# A minibinder for inositol-1-monophosphatase

The target, inositol-1-monophosphatase from Actinomycetes: MADPLSHEVFWTDGEAASVRSDERDTPLRPDPTSRLVDLNLDPPFPNKDWFLAADLLTDEGFTSVFHPRVLSTTLALAWVAVGRRAAYITDGRLRDNVHFSSGIALCQAAGCVVTNLAGQPVHTGVQGLIAAADATTHAKLLDLLSHRRQPRTP

The 92-residue starting binder: SLIDEVEAAIKDLEDVANAATNIPPRTKKRVLEAAKSARKLVKRIRKGPYSDPSEYILNYAKHLIKALIALIKMGGEVEDMMHIVNLLMGLN

Predicted starting complex, target first:
Amino acid sequence: MADPLSHEVFWTDGEAASVRSDERDTPLRPDPTSRLVDLNLDPPFPNKDWFLAADLLTDEGFTSVFHPRVLSTTLALAWVAVGRRAAYITDGRLRDNVHFSSGIALCQAAGCVVTNLAGQPVHTGVQGLIAAADATTHAKLLDLLSHRRQPRTP
Amino acid sequence: SLIDEVEAAIKDLEDVANAATNIPPRTKKRVLEAAKSARKLVKRIRKGPYSDPSEYILNYAKHLIKALIALIKMGGEVEDMMHIVNLLMGLN
């Protein structure tokens, strides 16, 4: 993944993740002490029956702990991996978008926790994504999402 | 009704934007333009048959308007407010 504005290239070989800038490679290290969470609010909304990412902006449980940002770039996944964000959340579709696949791989190689909105592995049926700097951050975010779900009855 | 809820949210957005002292005048103008666009959307939906697409668009507009109000009140980034403004404008 490349950021043309900062001249950074984020890359992974599947086991380690690095950023290249000025012909130097630096290992990625997530920063779970960050309060910044990037939210993608763009359509489509496959989870609209139970969750819209925009609703986190009015959730005091979320805003009291995290500082939200609103953006649409998939570079936000790389920013979690590099330690510039605590997490990235989208309620959107993860289909064959090369930038999502690259970003997920970067996060996983850097030691981030990446799941769908149900806390299951990505691409297991539920759309949307939580990529968090560590397991504690991920668990907090998943718990906030769980409080918004309607009860399921058989 | 959902239409009434969206109209109430639009009025709240207008009130918050007009009272805000923490956003640039240009941003305030753009927020108020988005509110006007949302009012046109509501007017159009009231004139036509109410359908599942109408309900989906109104729910999305309501959530975006509430998110924009929240950003203004918390002192969020102007860039993020403008992102939501652009999403709202795109509904018309």

Binder helices 3 and 4 faced a target loop bearing L41 and F45, a helix bearing D55 and L57, and a strand running from P68 to V70. All structures and outcomes here were computed rather than measured. Swaps always name binder residues, and the partners they touch belong to the target.

## 1. D80V/I84V

On helix 4, D80 formed a salt bridge with R69 and hydrogen-bonded to the V70 backbone, while I84 touched L41. The variant's predicted affinity came out behind the starting design's. No reliable pose emerged; valine's inability to make aspartate's polar contacts may have contributed.

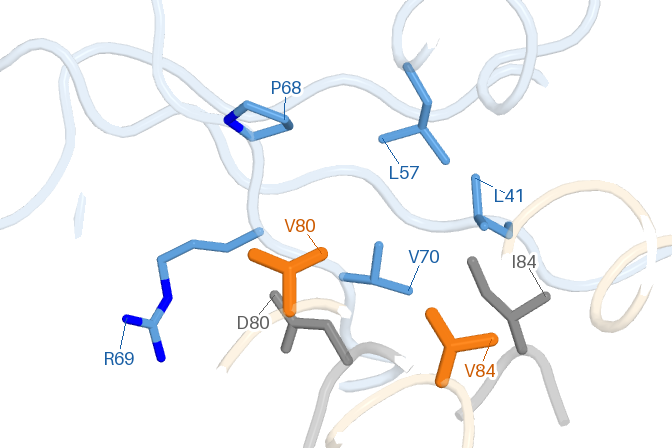
D80V/I84V near L41, R69 and V70, with old side chains gray, new ones orange and target residues blue. The close-ups each come from a single predicted structure, whose polar contacts are dashed; the text follows the consensus of the predictions, so the two can differ.

## 2. P53E/D80N

P53, on helix 3, had no steady partner; D80 held R69 and V70. The modelled interface became stronger, and both swaps were kept. E53 also lacked steady contacts, while N80 traded the salt bridge for an added hydrogen bond to the P68 backbone. Binder Y56, N59 and Y60 gained packing on F51, a possible source of the improvement.

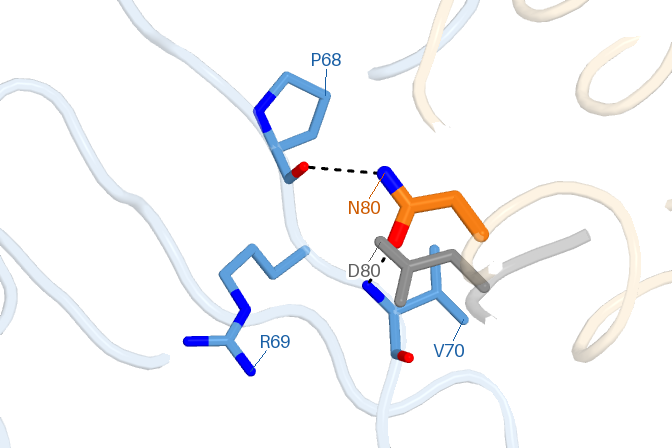
D80N beside P68, R69 and V70.

## 3. Y56F/A70L

On helix 3, Y56 packed against F45 and F51 and hydrogen-bonded to the F45 backbone; A70 touched T58. The complex showed greatly impaired predicted binding. F56 kept the aromatic packing without the hydrogen bond, and L70 only grazed L57 and T63. Either the missing hydroxyl or leucine's bulk could have been responsible.

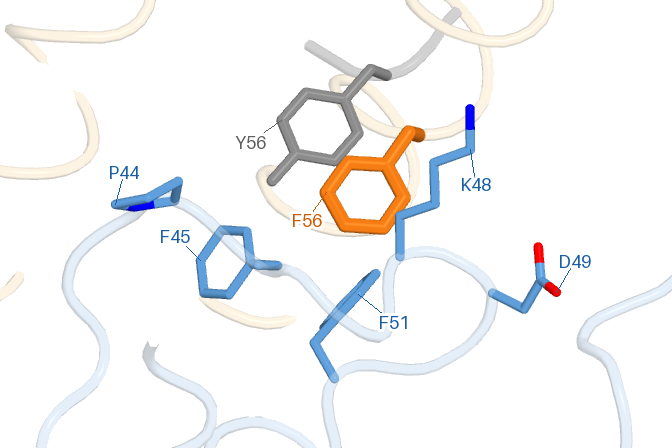
Y56F among F45, K48 and F51.

## 4. Y56D/H63F

Y56 lay against F45 and F51; H63, further along helix 3, touched F51 and hydrogen-bonded to D55. Affinity was estimated to be far lower than that of the best design so far. D56 merely brushed K48, and F63 found hydrophobic neighbors but lost the D55 bond. The new packing apparently could not repay those losses.

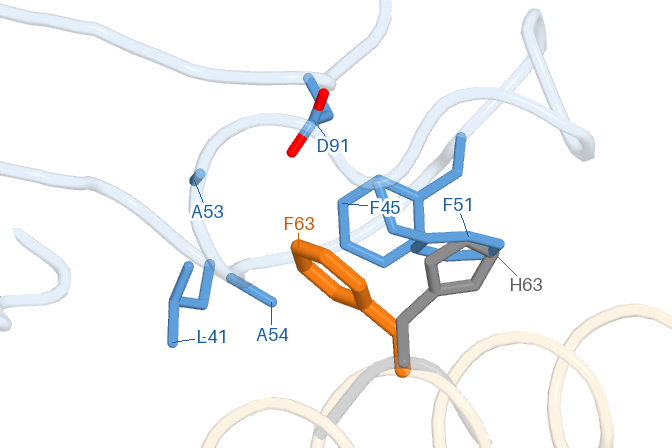
H63F near L41, F45, F51 and A54, with the old binder laid onto the new pose.

## 5. Y60K/A67D

On helix 3, Y60 hydrogen-bonded to the L41 backbone and touched P43, F45 and F51; A67 met L57. The prediction was that these swaps greatly weakened binding. The variant had no dependable pose, plausibly because both charges faced nonpolar surfaces.

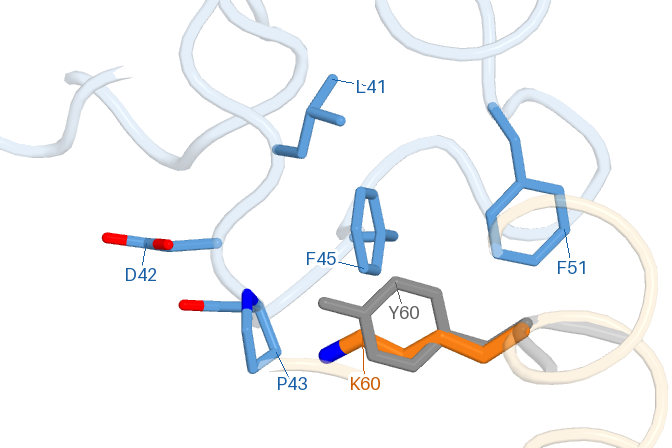
Y60K near L41, F45 and F51, with the variant laid onto the earlier pose.

## 6. A67L/N80V

A67 rested on L57, and N80 hydrogen-bonded to the backbone of P68 and V70. Computed binding deteriorated versus the best design so far. L67 moved to A54, while V80 packed on L57 and V70, probably a poor substitute for hydrogen bonds to the strand.

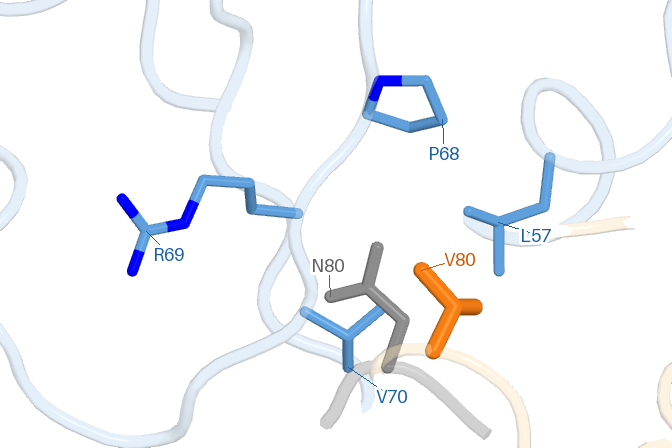
N80V beside L57, P68 and V70.

## 7. Y56L/Y60V

Both tyrosines packed on F45 and F51 and hydrogen-bonded to the target loop's backbone. Predicted affinity came out far behind. L56 reached only K48 and V60 only F45, suggesting that smaller aliphatic groups could not cover the aromatic patch.

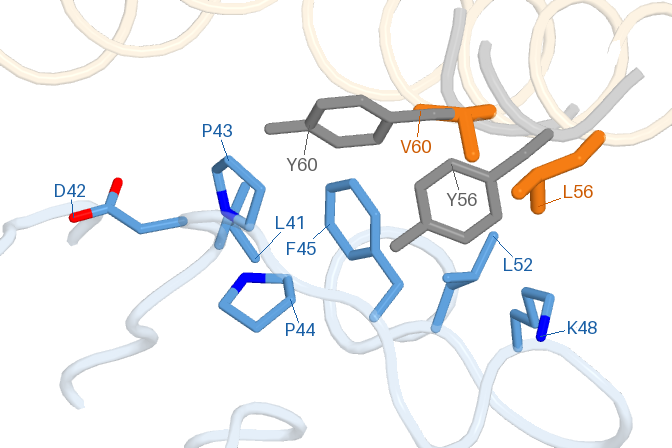
Y56L/Y60V near L41, F45 and K48.

## 8. Y56W/N80D

Y56 contacted F45 and F51, while N80 held the strand's backbone. The modelled interface grew stronger, and both swaps were carried forward alongside E53. W56 kept the aromatic packing and hydrogen-bonded to the K48 backbone; D80 regained the R69 salt bridge. The larger ring, the restored charge or both may have helped.

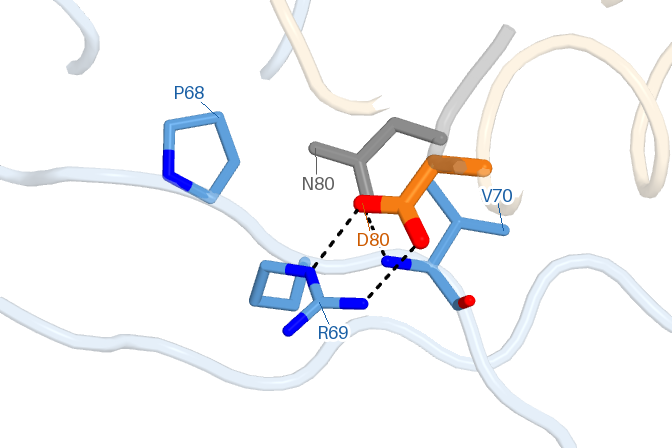
N80D beside P68, R69 and V70.

## 9. D80S

D80 paired with R69 and hydrogen-bonded to V70. Following the swap, predicted binding was essentially unchanged, and aspartate stayed. S80 kept the V70 backbone bond, while binder E77 formed a salt bridge with R69, perhaps compensating for the one lost.

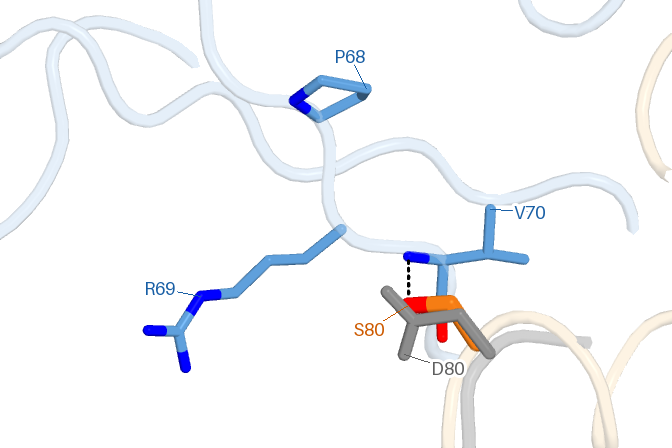
D80S beside P68, R69 and V70.

## 10. Y60W/L64V

Y60 touched F45 and F51 and hydrogen-bonded to L41, against which L64 of helix 3 also packed. Estimated affinity was close to that of the best design so far, which was retained. W60 lost the hydrogen bond and V64 had no steady contact, but continued ring packing on both phenylalanines apparently sufficed.

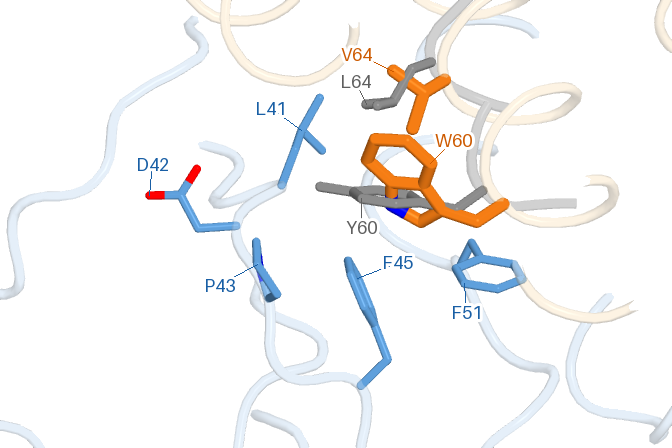
Y60W/L64V near L41, F45 and F51.

## 11. Y60Q/H63N

Y60 and H63 both touched F51 and hydrogen-bonded to L41 and D55, respectively. The swaps were predicted to weaken binding sharply. Q60 met P43 and F45, and N63 met F45 and L52, with neither bond surviving. Binder W56 also left both phenylalanines, suggesting that the aromatic cluster had come apart.

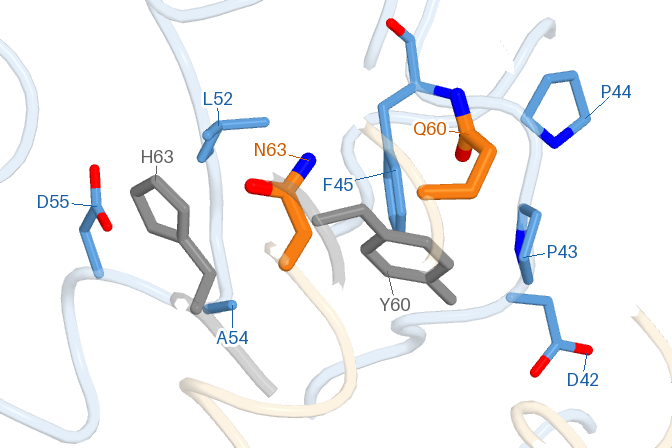
Y60Q/H63N near P43, F45, L52 and D55.

## 12. W56Y/L87G

W56 packed on F45 and F51 and hydrogen-bonded to K48; L87, on helix 4, covered L41 and D42. Computed binding deteriorated. Y56 preserved the aromatic contacts and bonded to the F45 backbone, whereas G87 had no steady partner. Glycine may have cost both packing and helix stability.

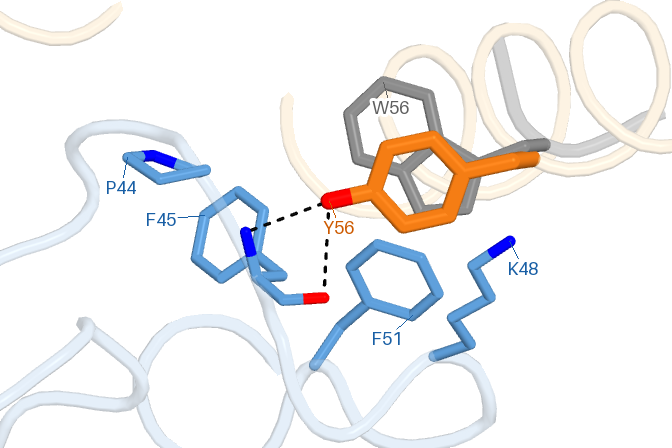
W56Y among F45, K48 and F51.

## 13. D80R

D80 engaged R69 and the V70 backbone. Set against the best design so far, predicted affinity came out far behind. No trustworthy pose was found, but a long cation beside R69 would likely bring repulsion and crowding.

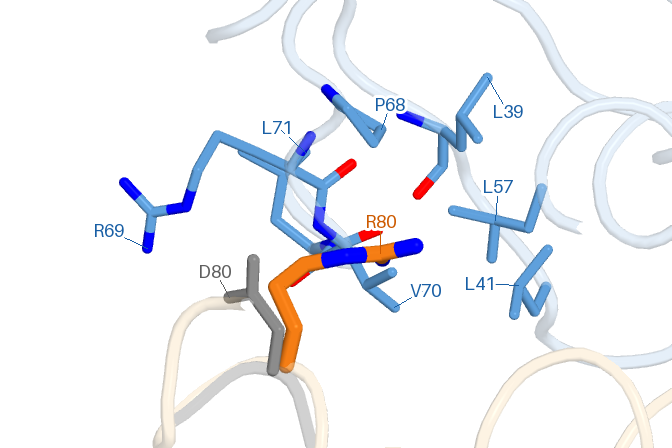
D80R near R69 and V70, with the variant laid onto the earlier pose.

## 14. K66L/E79Y

K66, on helix 3, grazed T58; E79, on helix 4, formed a salt bridge with R69. The modelled interface became much weaker. L66 still brushed T58, while Y79 scarcely reached R69. The lost charge pair was a plausible cause, although neither swap was tested alone.

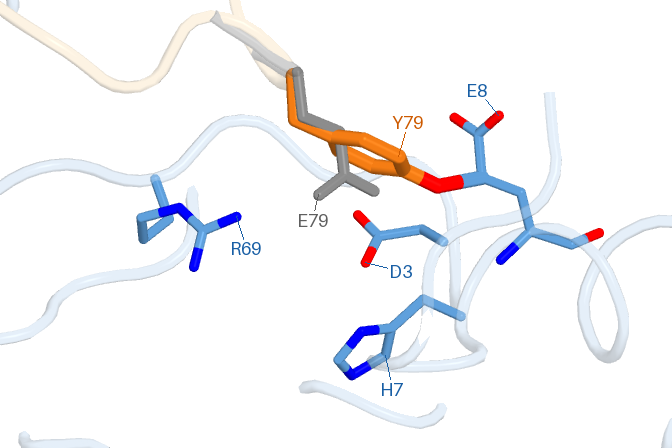
E79Y near H7, E8 and R69, with the old binder laid onto the new pose.

## 15. Y60I/D80I

Y60 held L41, F45 and F51, and D80 held R69 and V70. The complex showed severely impaired predicted binding. The binder could not be placed with confidence, perhaps because isoleucine offered neither an aromatic ring nor a side-chain hydrogen bond.

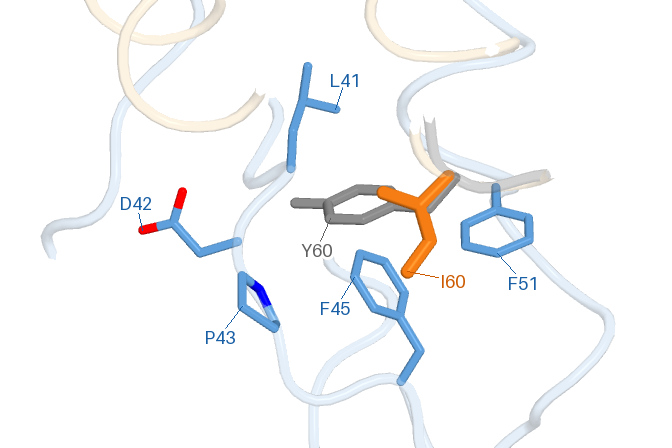
Y60I near L41, F45 and F51, with the variant laid onto the earlier pose.

## 16. H63R

H63 touched F51 and hydrogen-bonded to D55. Affinity was estimated to be higher than that of the best design so far, and the swap was kept. R63 formed a salt bridge with D55 and packed on F51 and A54. Arginine probably suited this spot because its long stem could cover nonpolar surface while its charged tip met the acid.

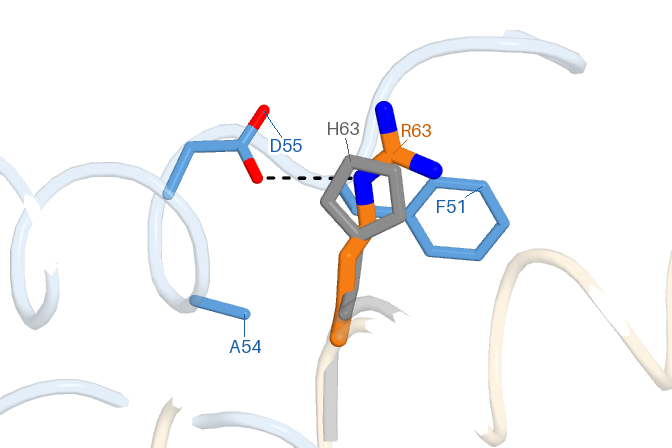
H63R beside F51, A54 and D55.

## 17. W56Y

W56 now rested on F45 and F51 alone. The swap was predicted to leave binding about unchanged, and tryptophan stayed. Y56 made the same contacts, implying that either ring could serve.

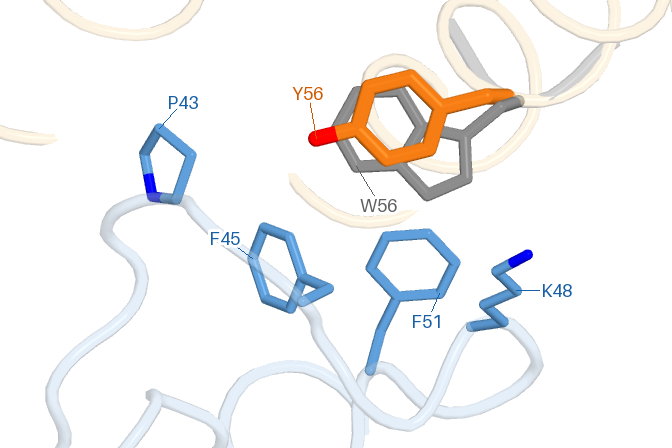
W56Y near P43, F45 and F51.

## 18. S54A/W56Y

S54, on helix 3, had no steady partner, while W56 touched both phenylalanines. Computed binding held steady, and neither swap was adopted. Binder A54 likewise made no lasting contact and Y56 preserved the packing, which likely explained the tie.

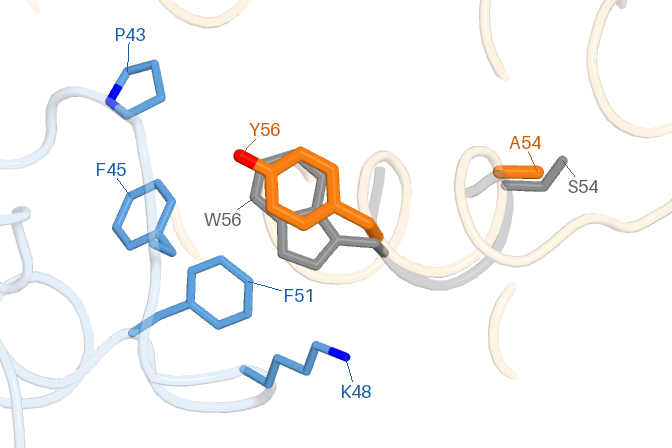
S54A/W56Y with F45, K48 and F51.

## What the target wants from a binder

The best design overall came from step 16 and carried P53E/Y56W/H63R. It had a confidently modelled interface and far better predicted binding than the start.

Its sequence: SLIDEVEAAIKDLEDVANAATNIPPRTKKRVLEAAKSARKLVKRIRKGPYSDESEWILNYAKRLIKALIALIKMGGEVEDMMHIVNLLMGLN

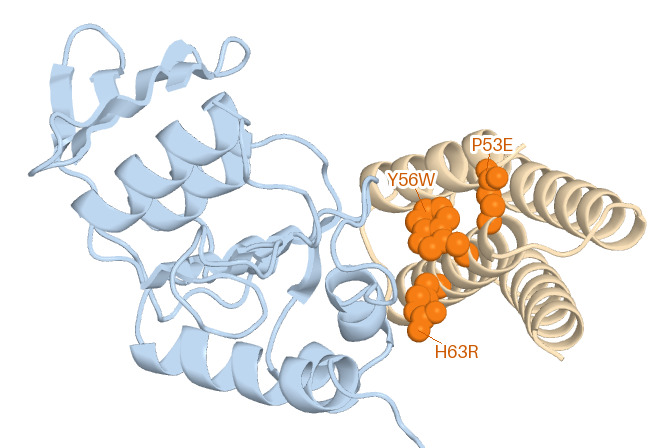
The final complex, with the target pale blue, the binder pale orange and side chains changed from the start as orange spheres.

On helix 3, the predictions favored tyrosine or tryptophan at binder positions 56 and 60, against target F45 and F51, and arginine at 63, opposite target D55. Alanine remained at 67 against target L57, although its alternatives were tried only in paired swaps.

On helix 4, they favored a small polar residue at 80 that could hydrogen-bond to the target's V70 backbone; aspartate, asparagine and serine all did. The best design also retained glutamate at 79 for target R69, histidine at 83 for D42, and aliphatic residues at 84 and 87 over L41.

The clearest thing to avoid was arginine at 80. Paired swaps also argued, less directly, against nonaromatic residues at 56 or 60, branched hydrophobic ones at 80, glycine at 87, and giving up the polar contacts made by 63 and 79.